Designing a minibinder against Prochlorococcus UreE

A histidine sits on a loop of the urease accessory protein UreE from Prochlorococcus, in a site made of strands and the loops between them. Facing it is a 75-residue minibinder with two helices.

The target sequence: MSQELIYLTERISAQVIKNNLLLPLSAKERTQLRGKRSTLDGIDVILNLPRGGGRLIPGEVLKSENSKVFVSIVAAHEDVIRISSENRLKLLKAAYHLGNRHVEIELHDKELYLLNDVVMRKMLEAHGFEIESFQRPFSPEIGAYE

The starting binder: SEARVRQLEAILQGLYRRMARLLRQIAEAKRKRGEGPAAEREFQRLVSEYRKVLGRERQATLELEEAREEVRRAQ

Structure prediction before any mutation:
Amino acid sequence: MSQELIYLTERISAQVIKNNLLLPLSAKERTQLRGKRSTLDGIDVILNLPRGGGRLIPGEVLKSENSKVFVSIVAAHEDVIRISSENRLKLLKAAYHLGNRHVEIELHDKELYLLNDVVMRKMLEAHGFEIESFQRPFSPEIGAYE
Amino acid sequence: SEARVRQLEAILQGLYRRMARLLRQIAEAKRKRGEGPAAEREFQRLVSEYRKVLGRERQATLELEEAREEVRRAQ
């Protein structure tokens, strides 16, 4: 049992099967469709999904090769920081500069989130943003051509 | 309404904090699973609690998406 490898090979539609194993994945891990992962319950699985299907989406279900195991993708909690501003132009400029540095951001109307990084934190503080830290799911913007 | 959107956002933030605390407790309990049946029961209890909170988070997320769409349609 513990020696038999569980290969997750198929992404299925959102028909939820109760008591699926939970697989928390960070935003970066959701872009990686192959490799060894560990479920919340401590069961090891191997992702072996077709390329080209795009990043994994929280709530998505993966099915094993032998159709005996189902795994639900959950957005892992990550160490993120938030910046906010009532000045829309200030926030737009921040998003532009972060994008130029290839920094992934989660955008909202008057705030944005990014992974907690010392270099980015210093840059944002130098531009007058107050920084608040959180442990929460991170759902960055997906590029227009991804 | 926009008030409902802000309410749902606040609810989600509370759920995220509860989930973060549970995940830390689960990680600690996971390290202790070999210590005996009480440790295993505690691990399973925490995972079960996390599943419940996760369900509430998914529902709130869907409601927030719908509420945001409603605001856009009214504008």
């Amino acid at each position: 049992m513990s020696q038999e490898l569980i290969y997750l090979t198929e992404r299925i539609s959102a028909q939820v099967i109760k008591n699926n194993l939970l697989l928390p994945l960070s935003a970066k891990e959701r872009t990686q469709l192959r490799g060894k992962r560990s479920t919340l319950d401590g069961i090891d699985v191997i992702l072996n999904l077709p390329r080209g299907g795009g990043r994994l989406i929280p709530g998505e279900v993966l099915k094993s090769e032998n159709s005996k195991v189902f795994v639900s993708i959950v957005a892992a909690h990550e160490d993120v920081i938030r910046i906010s501003s009532e000045n829309r132009l200030k926030l737009l400029k921040a998003a532009y500069h972060l994008g130029n540095r290839h920094v992934e951001i989660e955008l909202h109307d008057k705030e944005l989130y990014l992974l907690n990084d010392v270099v980015m934190r210093k840059m944002l503080e130098a531009h007058g943003f107050e920084i608040e830290s959180f442990q929460r799911p991170f759902s960055p913007e997906i590029g227009a051509y991804e | 309404s926009e008030a409902r959107v802000r309410q749902l956002e606040a609810i989600l933030q509370g759920l995220y904090r509860r989930m973060a605390r549970l995940l830390r407790q689960i990680a600690e309990a996971k390290r202790k699973r070999g210590e005996g049946p009480a440790a295993e029961r505690e691990f399973q209890r925490l995972v079960s609690e996390y599943r419940k909170v996760l369900g509430r988070e998914r529902q709130a997320t869907l409601e927030l998406e719908e509420a945001r769409e409603e605001v856009r349609r009214a504008q």

That histidine is the target's His77. The binder's first helix lies against it and reaches Arg136, Pro137, Leu40 and Asp41, while the second covers Leu22, Val74 and the same Leu40–Asp41 loop. All structures and binding outcomes here are computed, and none has been measured. Each round makes replacements in the working design, the best binder so far, and is judged against it.

Round 1. E57H replaces a glutamate on the binder's second helix that has no steady contact with UreE. Is the variant predicted to bind more strongly or more weakly? Result: far more weakly. The model cannot place it on the target with confidence. Interface contacts do not explain this, though the glutamate may help stabilize the binder's own helices.

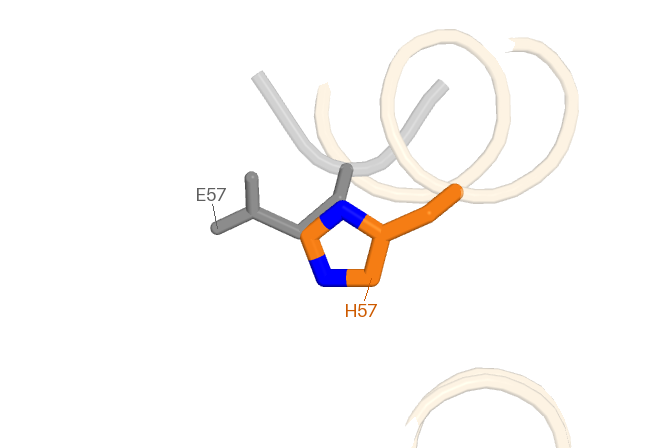
E57H, with no target residue near enough to draw; close-ups show the old side chain in gray, the new one in orange and target residues in blue. Dashes in these pictures mark polar contacts in a single prediction; only those that persist from model to model count as bonds in the text.

Round 2. L23W changes a first-helix leucine that rests against the target's His77. Does it favor or disfavor predicted binding? Result: it disfavors binding. The tryptophan reaches Pro24 and Ala76 as well as His77, and the binder's Met19 also meets His77. Despite the wider contact, the large ring probably fits less comfortably than leucine.

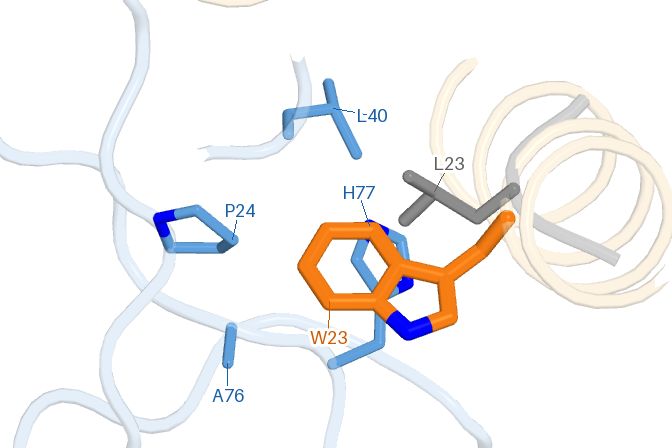
L23W beside the target's Pro24, Leu40, Ala76 and His77.

Round 3. R51Y replaces a second-helix arginine that hydrogen-bonds to the target's Asn20 backbone and lies against Leu22. True or false: the variant is expected to outperform the working design? Result: false, it falls far behind. No reliable bound arrangement emerges. A rigid ring may be unable to follow the path of arginine's flexible chain.

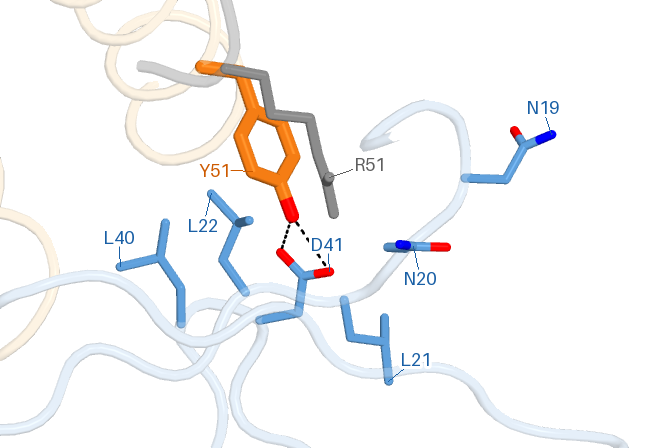
R51Y near the target's Asn20, Leu22 and Asp41.

Round 4. R58F changes a second-helix arginine that only grazes the target's Gly59. Is this a stronger or a weaker binder in the model? Result: a weaker one. The phenylalanine finds no lasting partner, so the replacement probably trades a soluble side chain for a greasy one left exposed.

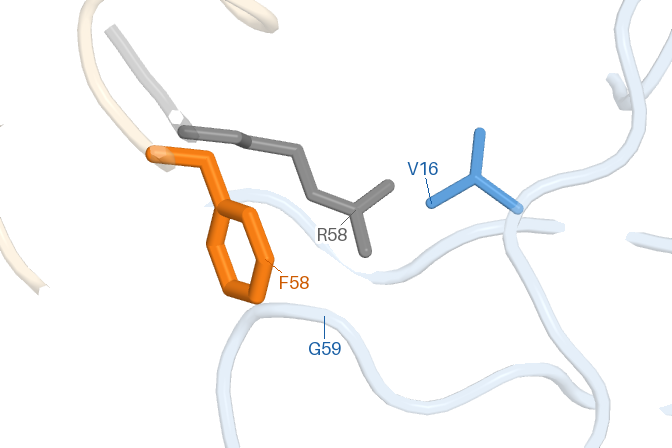
R58F with the target's Val16 and Gly59.

Round 5. Y16V replaces a first-helix tyrosine lying against the target's Arg136 and Pro137, while R51K replaces the arginine at Asn20 and Leu22. Does the pair help or hurt predicted binding? Result: it hurts badly. Val16 reaches only Pro137. Lys51 keeps the arginine's contacts and adds a salt bridge to Asp41, but the binder's Arg33 loses its hydrogen bond to that residue's backbone. Either replacement could be responsible.

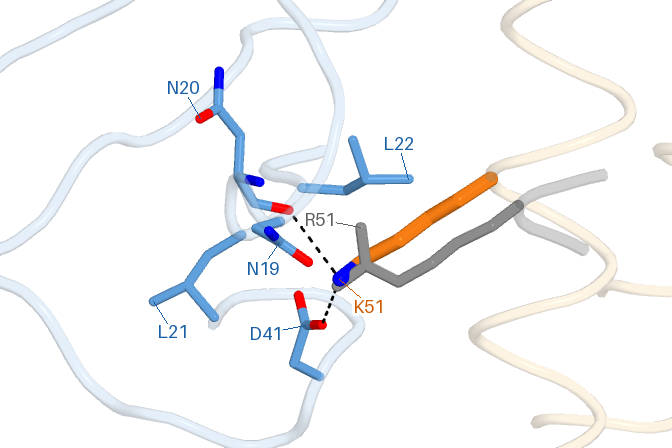
R51K near the target's Asn20, Leu22 and Asp41.

Round 6. K30N shortens a first-helix lysine that brushes the target's Ser38, Thr39, Leu40 and Gly42. True or false: the variant should beat the working design in predicted binding? Result: false, it underperforms. Asparagine makes no steady contact, which suggests that lysine's reach toward this loop is useful even when the touch is light.

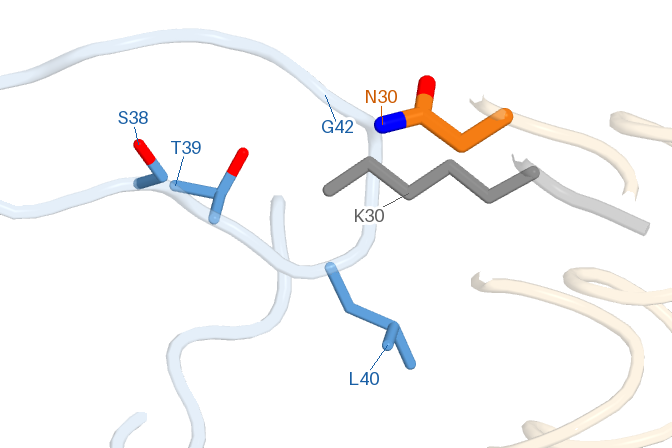
K30N beside the target's Ser38, Thr39, Leu40 and Gly42.

Round 7. L23S and R51V replace the binder's leucine at His77 and its arginine at Asn20 and Leu22. Is the modelled binding stronger or weaker? Result: much weaker. Ser23 loses hold of the target and Val51 only skims Leu22. The binder's Met19 and Tyr16 backbone pick up His77, but this apparently cannot offset shortening a side chain on each helix.

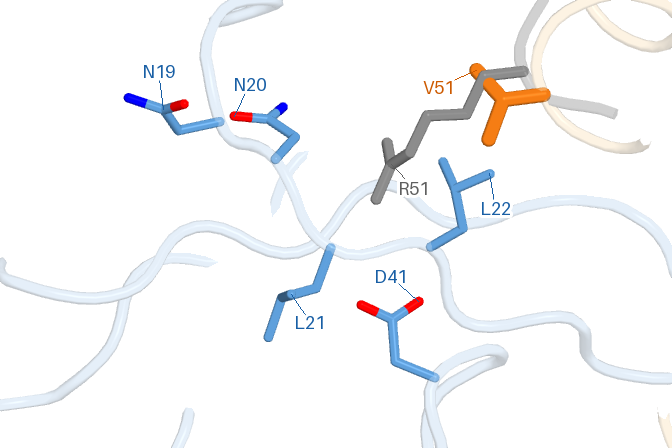
R51V near the target's Asn20, Leu22 and Asp41.

Round 8. A20F enlarges a first-helix alanine that lightly touches the target's His77 and Gln135, and R51A trims the arginine at Asn20 and Leu22. Do they favor or disfavor predicted binding? Result: neither, as the two designs are about level and the working design stays. Phe20 settles against His77 and Gln135, and Met19 and the Tyr16 backbone also engage His77. Ala51 hardly reaches Leu22. Gains on one helix may balance losses on the other, but the separate effects are unknown.

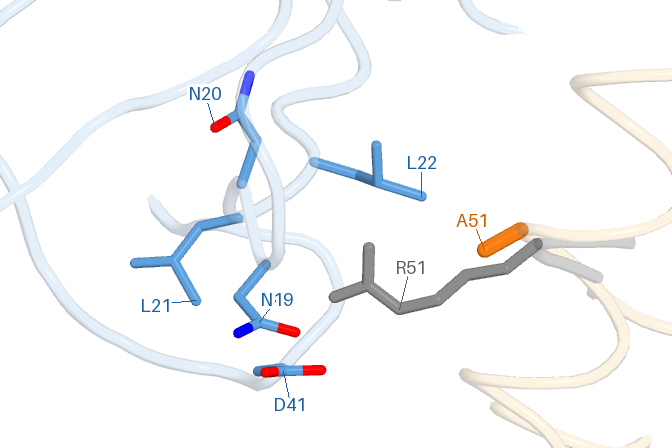
R51A near the target's Asn20, Leu22 and Asp41.

Round 9. Y16D replaces the binder's tyrosine against Arg136 and Pro137. True or false: the variant is predicted to outperform the working design? Result: false, by a wide margin. The model finds no convincing complex. Aspartate might seem a natural partner for Arg136, but a short, charged side chain may be costly to tuck against this patch.

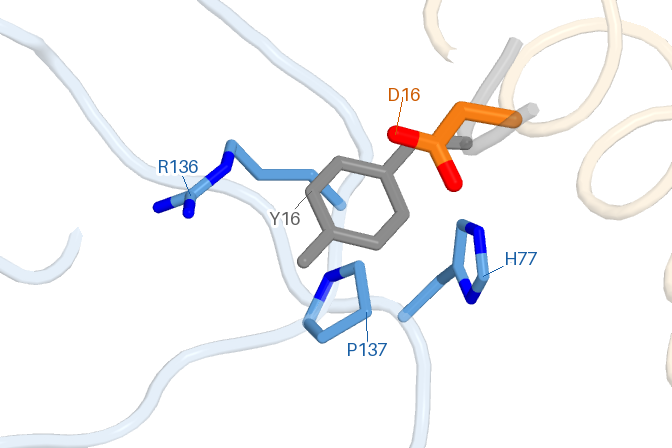
Y16D with the target's His77, Arg136 and Pro137.

Round 10. R51F again changes the binder's arginine at Asn20 and Leu22. Should we expect a stronger binder or a weaker one? Result: a far weaker one in the prediction. As with tyrosine, no dependable placement is found. Alanine was tolerated alongside A20F, so awkward bulk may matter here as well as the missing hydrogen bond.

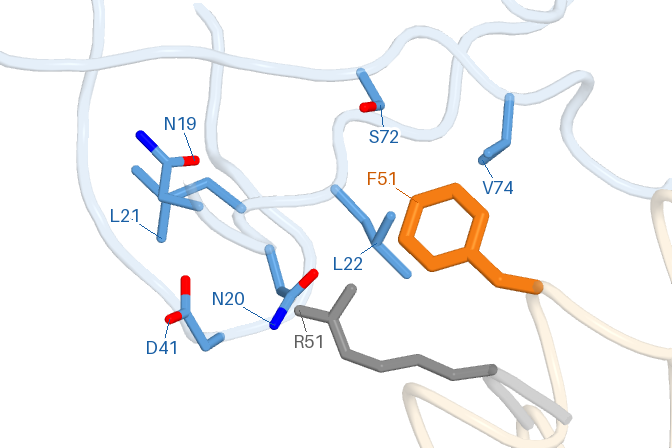
R51F near the target's Asn20, Leu22, Asp41 and Val74.

Round 11. E9K reverses the charge of a first-helix glutamate with no steady target contact, and Y16H replaces the tyrosine against Arg136 and Pro137. Does the pair favor or disfavor predicted binding? Result: it favors binding, and both replacements enter the working design. Lys9 forms a salt bridge with the target's Glu111, His16 keeps the tyrosine's partners, and Met19 meets His77. The new charge pairing is a plausible reason, though neither replacement is tested alone.

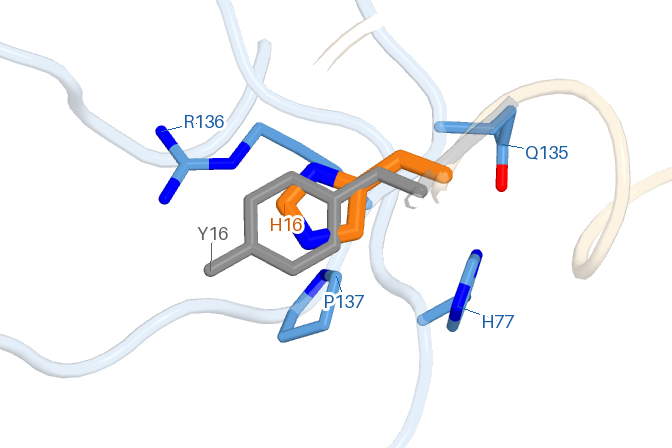
Y16H with the target's His77, Gln135, Arg136 and Pro137.

Round 12. A20T replaces the binder's alanine near His77 and Gln135. R51L replaces its arginine at Asn20 and Leu22, which now also forms a salt bridge with Asp41. True or false: the variant should come out ahead in predicted binding? Result: false, it trails far behind. Its position on UreE is uncertain. Leucine cannot make arginine's polar contacts and threonine suits helices less than alanine, so either could contribute.

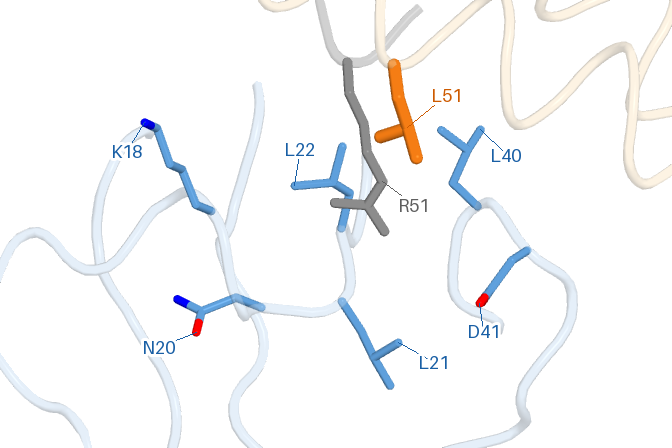
R51L near the target's Lys18, Asn20, Leu22 and Asp41.

Round 13. A20P changes that same alanine, with its faint contact to His77 and Gln135. Is predicted binding stronger or weaker? Result: far weaker. Proline does press against both residues, and the binder's Leu23 gains Leu40. However, proline lacks the backbone hydrogen that a helix needs, so it probably strains the first helix.

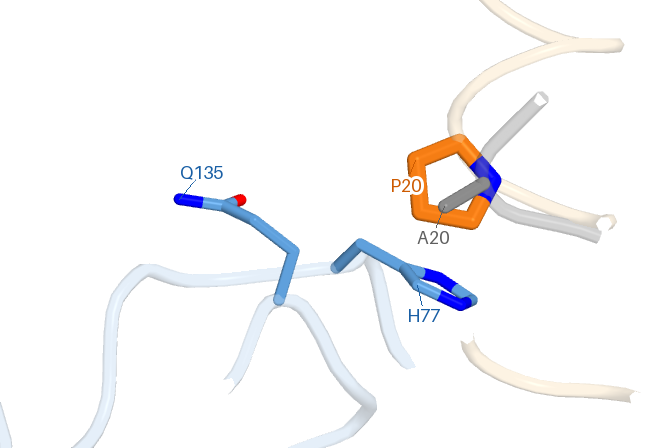
A20P beside the target's His77 and Gln135.

Round 14. H16I replaces the binder's histidine against Arg136 and Pro137. Does it help or hinder binding in the model? Result: it hinders binding. Isoleucine keeps both partners, but other binder contacts disappear: Lys9 with Glu111, Gln13 with Phe134 and Met19 with His77. Its branched shape may shift how the whole helix sits.

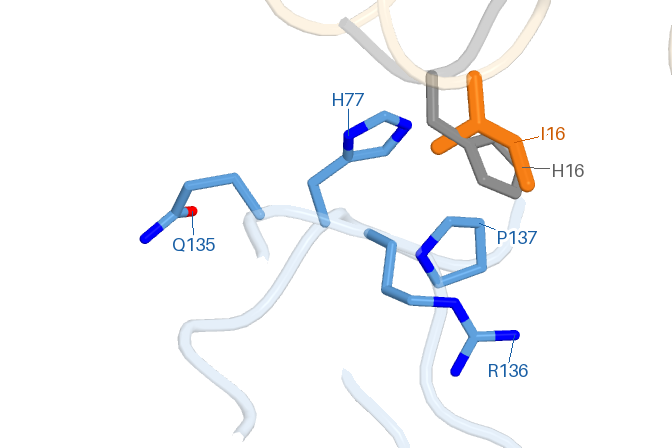
H16I with the target's His77, Gln135, Arg136 and Pro137.

Round 15. L23N replaces the binder's leucine at His77, and R68H replaces a second-helix arginine that lies against the target's His108 and hydrogen-bonds to it. True or false: the variant is expected to outperform the working design? Result: false, it does worse. Asn23 only brushes His77, His68 has no steady partner, and Gln13 and Met19 lose their contacts too. Both new side chains seem to fall short, so the cost cannot be assigned to one.

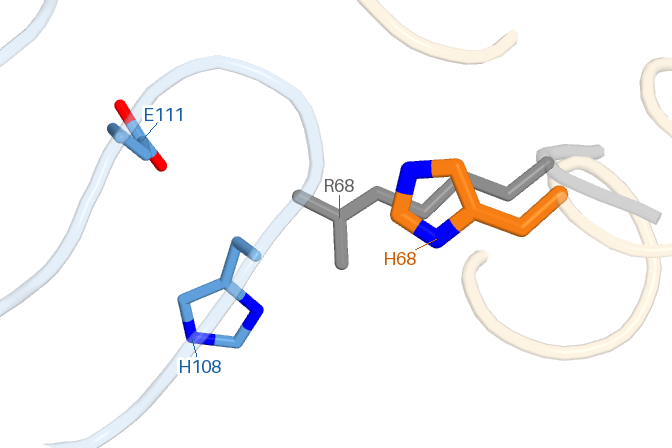
R68H near the target's His108 and Glu111.

Round 16. V47Y enlarges a second-helix valine that just reaches the target's Leu40 and Asp41. Does the model give a stronger binder or a weaker one? Result: a stronger one, which becomes the working design. Tyrosine lies against Leu22, Leu40 and Asp41. The binder's Leu23 also gains Leu40, and Lys30 hydrogen-bonds to the Leu40 backbone, although Arg51 loses its salt bridge with Asp41. The ring probably fills space that valine left open between the target's leucines.

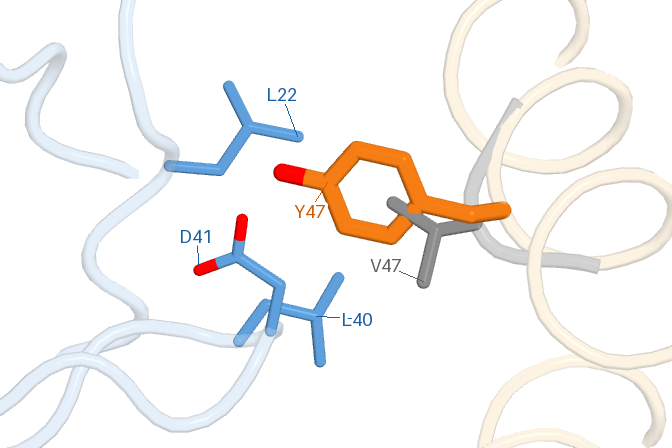
V47Y with the target's Leu22, Leu40 and Asp41.

Round 17. H16N replaces the binder's histidine against Arg136 and Pro137. Does it favor or disfavor predicted binding? Result: neither, so histidine stays. Asparagine keeps Arg136 but not Pro137, and the binder's Gln13 loses Phe134. A ring is evidently optional here, and a flat, neutral, polar group may be enough.

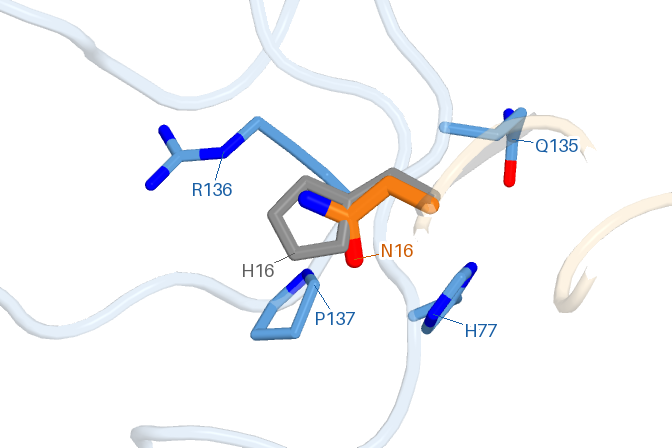
H16N with the target's His77, Gln135, Arg136 and Pro137.

The best design overall carries E9K, Y16H and V47Y. It is predicted to bind far better than the starting binder, and its interface is modelled with confidence.

Its sequence: SEARVRQLKAILQGLHRRMARLLRQIAEAKRKRGEGPAAEREFQRLYSEYRKVLGRERQATLELEEAREEVRRAQ

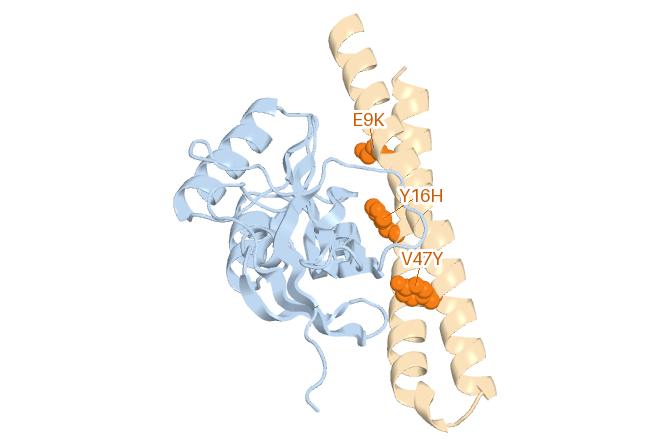
The final complex, with UreE in pale blue, the binder in pale orange and the side chains that differ from the start as orange spheres.

So what does UreE want from a binder? The predictions favor broad cover of the target's hydrophobic Leu22, Leu40 and Val74, supplied by the binder's Tyr47, Tyr50 and Leu54, with Phe43 beside Asp41. Around this patch, they favor long, positive side chains that reach the target's backbone: Lys30 to Leu40, Arg33 to Asp41, and Arg51 to Lys18 and Asn20.

At the target's His77, the predictions favor medium-sized hydrophobic side chains, Met19 and Leu23. Binder position 16, facing Arg136, does well with histidine or asparagine, and nearby Gln13 rests on Phe134. The acidic Glu111 is met by Lys9 and Arg68, with the arginine also holding His108.

The predictions argue against aromatic rings at binder position 51, tryptophan at 23, aspartate or isoleucine at 16, proline at 20 and asparagine at 30. They also favor keeping Glu57 and Arg58, even though these make little or no contact with the target.